Q: The target is a bacterial DUF1330 domain-containing protein.

Target sequence: MPKGYWVTSYRSVTDEAALARYAALAGPAIEACGGRFLARGEAAQAYEDGVHQRIVIIEFESVERAMAAYQSPEYQAALAVLGNSAERDVRIVSGV

Starting minibinder: SEAILDVAVKYLDEHREEAKKGTPEELVEEQKGLMREQGVPTSESQEFKDMLKSLHENVLNPP

Co-folded model of the target and the binder:
Amino acid sequence: MPKGYWVTSYRSVTDEAALARYAALAGPAIEACGGRFLARGEAAQAYEDGVHQRIVIIEFESVERAMAAYQSPEYQAALAVLGNSAERDVRIVSGV
Amino acid sequence: SEAILDVAVKYLDEHREEAKKGTPEELVEEQKGLMREQGVPTSESQEFKDMLKSLHENVLNPP
Repeated sequence: MPKGYWVTSYRSVTDEAALARYAALAGPAIEACGGRFLARGEAAQAYEDGVHQRIVIIEFESVERAMAAYQSPEYQAALAVLGNSAERDVRIVSGV
Repeated sequence: SEAILDVAVKYLDEHREEAKKGTPEELVEEQKGLMREQGVPTSESQEFKDMLKSLHENVLNPP
């Protein structure tokens, strides 16, 4: 069964304190749903329209599990803390 | 708890570069000291220490 990949590309952060509180809540929420961080950090390189910001790749046992993590009450609570303090592109895709 | 999050997140947000210099264990002990100074209960259990390490990792490297 193909894995599911949760990919976040940050575009900007306007409130670092809010991001820190989001992070404290979001990390455990994601891991409790079976998320495994494969990559996290500033982009090592950006090409074309790429932005020099954080990239995060999280692996789950399936797309359905990744979606459940995003929709979980714990993760949604973390999102509420983040509010409009970061602009992000969040997508989930199936592995091969 | 909220009190533990308030102490740890505020410190890490304000002192990111300093927090990155030490070992995870040193940072845990520093945070426990700050919590005790503010009247926030701490624990010597491995579970408490692991929770703090996880919190530090996530704040220093946001999801």

All structures and binding effects here are computed predictions, not measurements.

The first trial is R16Y. Is the variant predicted to be a stronger binder than the start, or a weaker one?

A: Neither; it is predicted to bind about equally. In helix 1, binder R16 only grazes target A20, and tyrosine finds no lasting contact. Binder V59 also loses its packing on target A24. The start remains the running best.

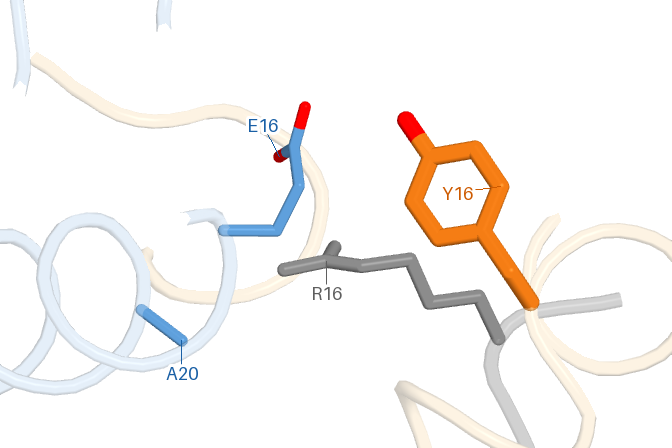
R16Y beside target E16 and A20, with the old side chain gray, the new one orange and target residues blue. Dashes in these pictures mark polar contacts in a single prediction; some don't hold up in repeat predictions, and the text doesn't count them.

Q: Does predicted binding rise after V59Y?

A: No, it falls. In helix 3, the binder's valine rests against target A20 and A24, while tyrosine keeps only A20. Binder V9 loses target A20, although binder P63 gains target I30. An aromatic ring may be too bulky for this close approach to the target's alanines, and valine stays.

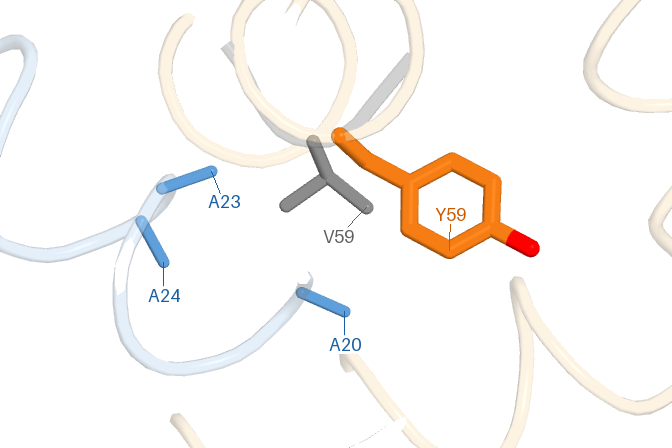
V59Y with target A20, A23 and A24.

Q: How would you categorise N58H: affinity-enhancing, affinity-reducing or affinity-neutral?

A: Affinity-neutral, as modelled. Binder N58, in helix 3, touches target A23 and hydrogen-bonds to target R40. Histidine keeps the R40 bond, adds one to target E31 and trades A23 for target G27, P28 and F37. The wider reach brings no clear benefit, so it is not kept.

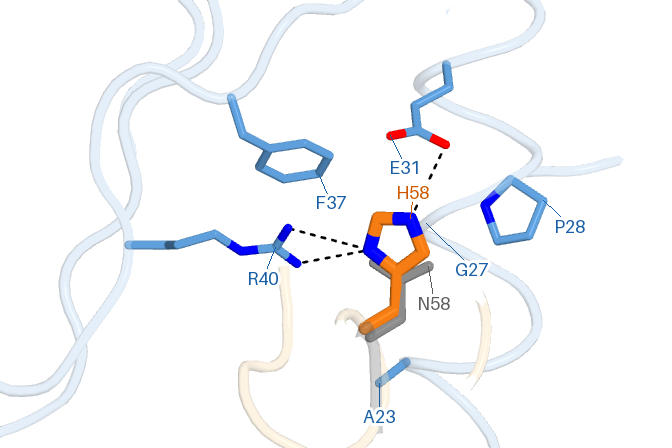
N58H with target A23, G27, P28, E31, F37 and R40.

Q: What would you expect from D13T?

A: Expect stronger binding, probably. In helix 1, the binder's aspartate skims target E16 and A17; threonine skims those and A20. Such light contacts explain little, but removing a negative charge near target E16 may help. This becomes the running best.

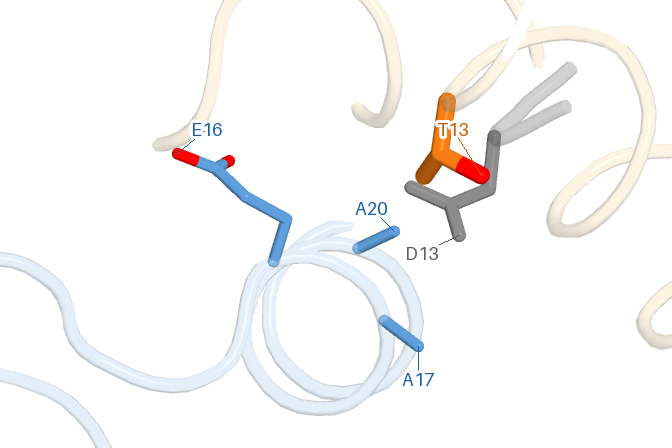
D13T with target E16, A17 and A20.

Q: Is the R16F version a better binder than the running best?

A: No, they are predicted to be on par. Binder R16 now brushes target E16, whereas phenylalanine, like tyrosine earlier, finds no stable partner. Binder V9 gains target R21, and binder N58 loses target A23. Arginine stays.

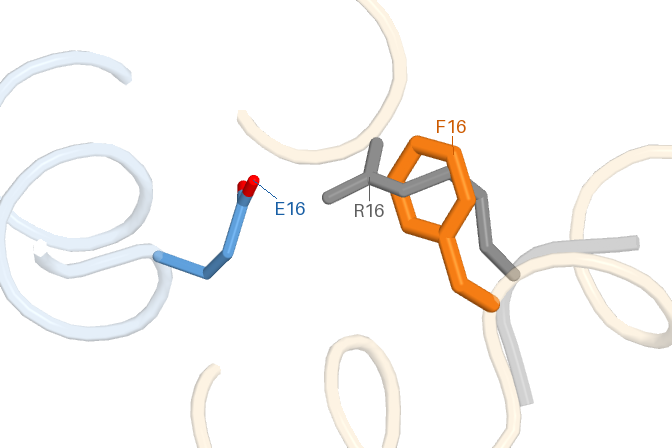
R16F with target E16.

Q: Which better describes V59I: stronger than the running best, or weaker?

A: Stronger, by prediction. Isoleucine sits against target A20 as valine does, and binder V9 gains packing on target R21. A slightly larger branched side chain may fill the space better without tyrosine's bulk. V59I is carried forward with D13T.

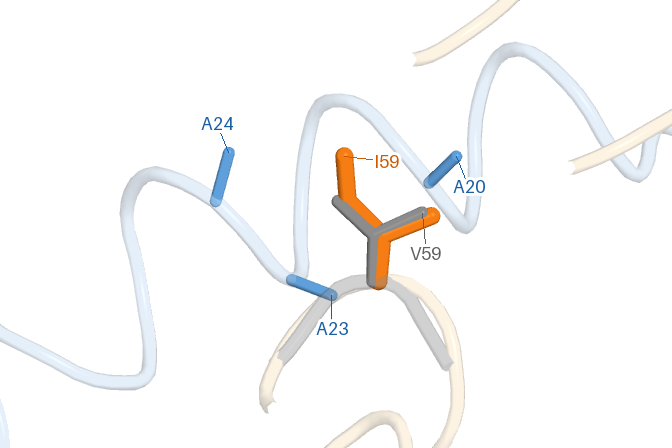
V59I with target A20, A23 and A24.

Q: Does binding rise after T13F?

A: No, computed binding falls. Binder T13 now lies against target E16, and phenylalanine adds target A17. However, binder V9 loses target R21, and binder E57 loses a salt bridge to target R40. The large ring may shift how the binder sits. Threonine stays.

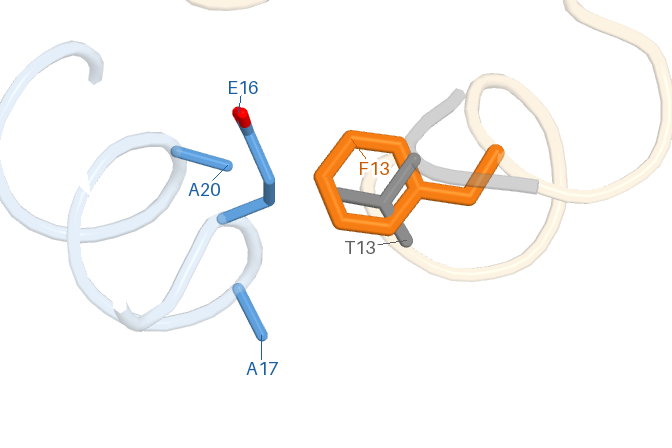
T13F with target E16, A17 and A20.

Q: Is G22M affinity-enhancing, affinity-reducing or affinity-neutral?

A: Affinity-neutral in the predictions. Neither glycine nor methionine at this binder loop position holds on to the target. Elsewhere, binder R16 comes near target R54, another positive charge. The running best is unchanged.

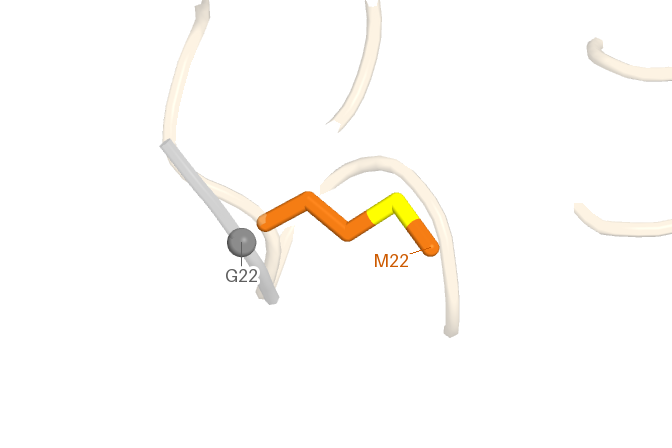
G22M, with no target residue near enough to draw.

Q: What would you expect if E30V were applied?

A: Expect roughly unchanged binding. This position in binder helix 2 has no persistent target contact with either side chain. Binder N58 loses target A23 at little apparent cost. The substitution is left out.

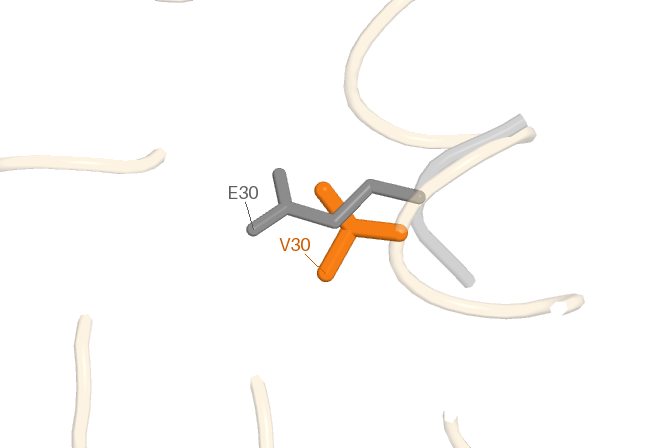
E30V, with no target residue close enough to show.

Q: Does combining L55V, E57D and P62E give a better binder?

A: No, a far poorer one is predicted. In the binder's terminal loop, E62 retains proline's contacts with target L19, A23 and R54, but puts negative charge near target E16. Binder N61 loses its hydrogen bond to target R54. In binder helix 3, V55 only grazes target A24, where leucine packs, and D57 preserves the salt bridge to target R40. Repulsion and a floppier loop are plausible causes, though no substitution is isolated. None is kept.

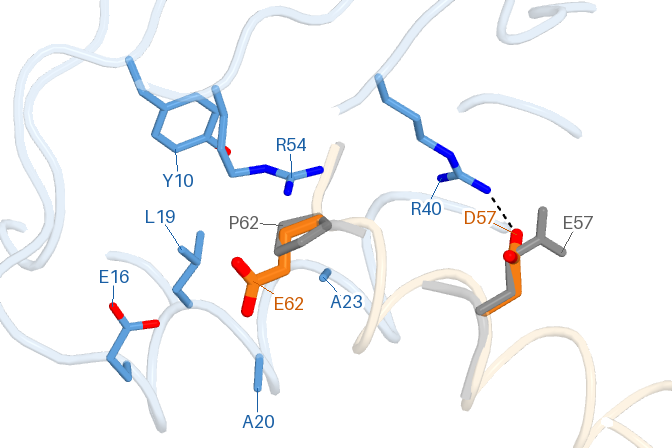
P62E and E57D with target Y10, E16, L19, A20, A23, R40 and R54.

Q: With T13P, K20E and I59V together, is the binder stronger or weaker?

A: Much weaker, as modelled. Binder P13 loses threonine's packing on target E16, and proline may distort helix 1. Binder V59 merely brushes target A20, A23 and A24, whereas isoleucine packs against A20. Binder position 20, also in helix 1, has no lasting contact either way. Undoing V59I probably contributes, but the effects cannot be separated. The running best stands.

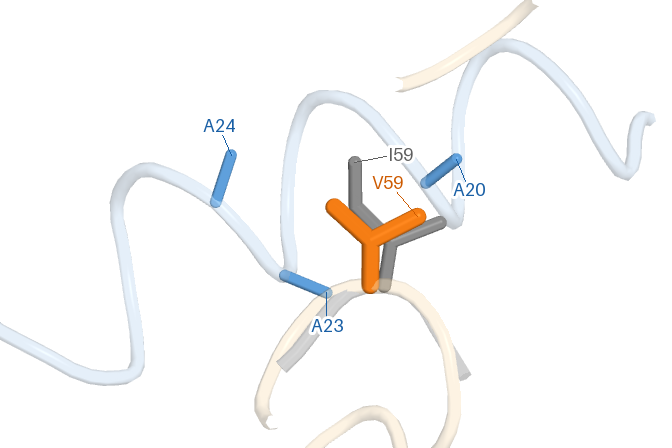
I59V with target A20, A23 and A24.

Q: Does binding rise after L55I, N58E and L60Y?

A: No, predicted binding falls sharply. All sit in binder helix 3. I55 loses leucine's contact with target A24, while Y60, like leucine, just skims target R54. Binder E58 moves from target A23 to G27 and P28 and forms a salt bridge with target R40, but binder E57 loses its own bridge there. E58 also approaches negatively charged target E31. Repulsion and lost packing may both matter, and the set is dropped.

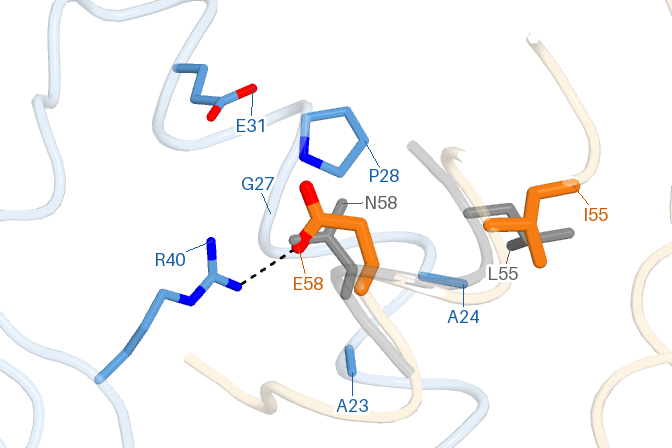
N58E and L55I with target A23, A24, G27, P28, E31 and R40.

Q: How would you categorise G22M, L55M and N61Y together?

A: Affinity-enhancing, by prediction. In the binder's terminal loop, Y61 keeps asparagine's packing on target R40 and the hydrogen bond from its own backbone, but gives up the side-chain bonds to target R54 and the R40 backbone. Binder M55 touches target A24 more lightly than leucine, and binder M22 remains uninvolved. Binder E57 loses its bridge to target R40, and binder P62 its backbone bond to target R54.

These contacts do not explain the gain. G22M alone is predicted neutral, which hints at the other substitutions without singling either out. All three join the running best.

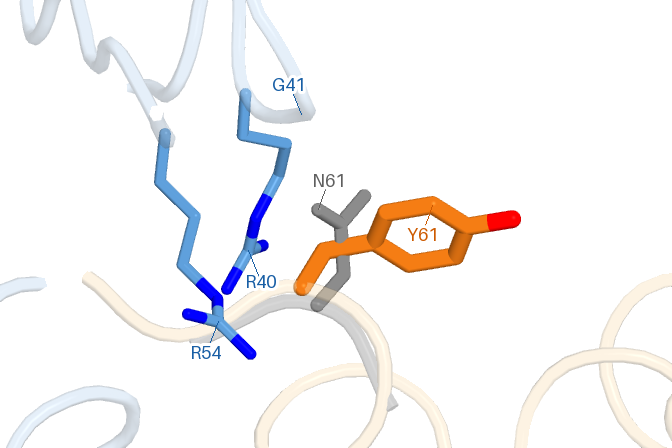
N61Y with target R40, G41 and R54.

Q: What would you expect from E2S?

A: Expect about the same binding. Serine gives up the salt bridge from binder E2, in helix 1, to target R21. Binder D6 still pairs with that arginine, which may be enough. E2 stays.

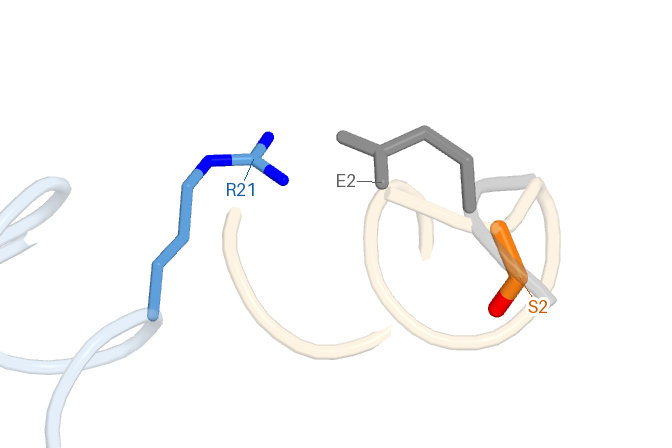
E2S with target R21.

Q: Is the version with L5A, E57L and P63V a better binder?

A: No, it is predicted to be far poorer. Binder P63 nestles against target Y22, A23, A26, I30 and F37, with backbone hydrogen bonds to target Y10, Y22 and R88. Valine loses I30 and the bonds to Y22 and R88, while binder P62 shifts from target L19 and A23 to R40 and G41.

In binder helix 1, A5 loses leucine's faint contacts with target R21 and A24, and E2 loses its salt bridge. Binder position 57 grazes target R40 either way. Proline's ring may hold the tail in place, though this trial does not isolate it. None is kept.

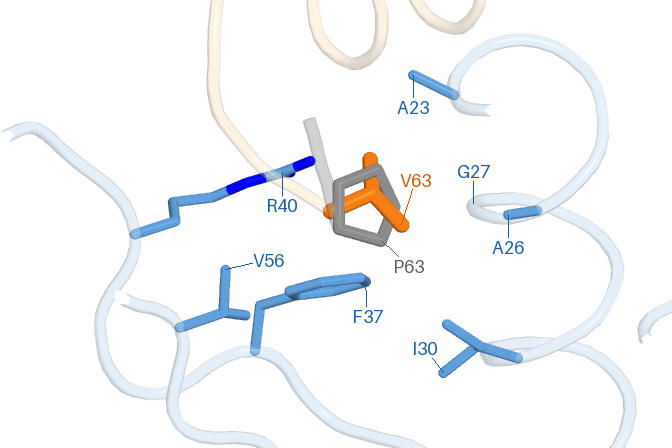
P63V with target A23, A26, G27, I30, F37, R40 and V56.

Q: Is D6E stronger than the running best, or weaker?

A: Neither; modelled binding is about equal. In binder helix 1, glutamate keeps aspartate's salt bridge to target R21, while binder E2 loses its own. Again, a single acidic partner may suffice. D6 stays.

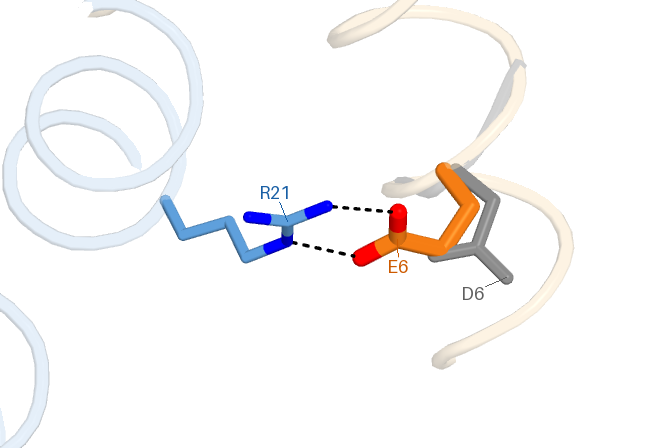
D6E with target R21.

Q: Which design ranks best overall?

A: The one carrying D13T, G22M, L55M, V59I and N61Y. It is predicted to bind far better than the start, with a confidently modelled interface.

Its sequence: SEAILDVAVKYLTEHREEAKKMTPEELVEEQKGLMREQGVPTSESQEFKDMLKSMHENILYPP

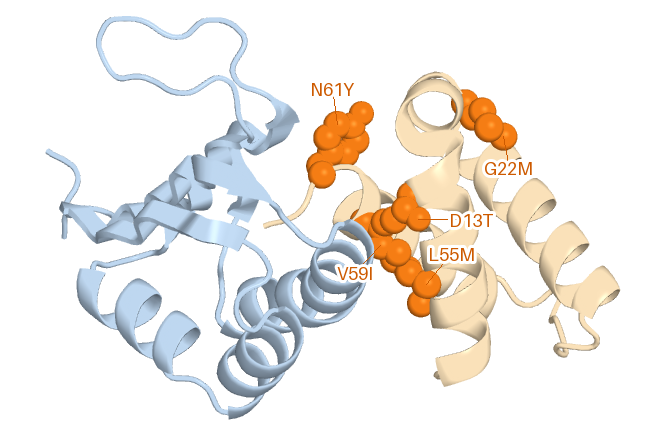
The final complex, with the target pale blue, the binder pale orange and side chains differing from the start as orange spheres.

Q: What does this target want from a binder?

A: The predictions favor moderately sized side chains along the target helix from E16 to A24: threonine at binder position 13 and isoleucine at 59, alongside V9. Target R21 pairs with acidic residues, with either aspartate or glutamate serving at binder position 6 and E2 appearing dispensable. Target R40 takes a hydrogen bond from asparagine or histidine at binder position 58 and another from the backbone of binder Y61.

The favored tail keeps binder P62 against target L19, A23 and R54, and binder P63 in the hydrophobic patch around target Y22, I30 and F37, although the evidence for both prolines comes from combined substitutions.

The predictions argue against aromatic bulk at binder positions 13 and 59. More tentatively, they disfavor proline within helix 1 and new negative charges near target E16 or E31.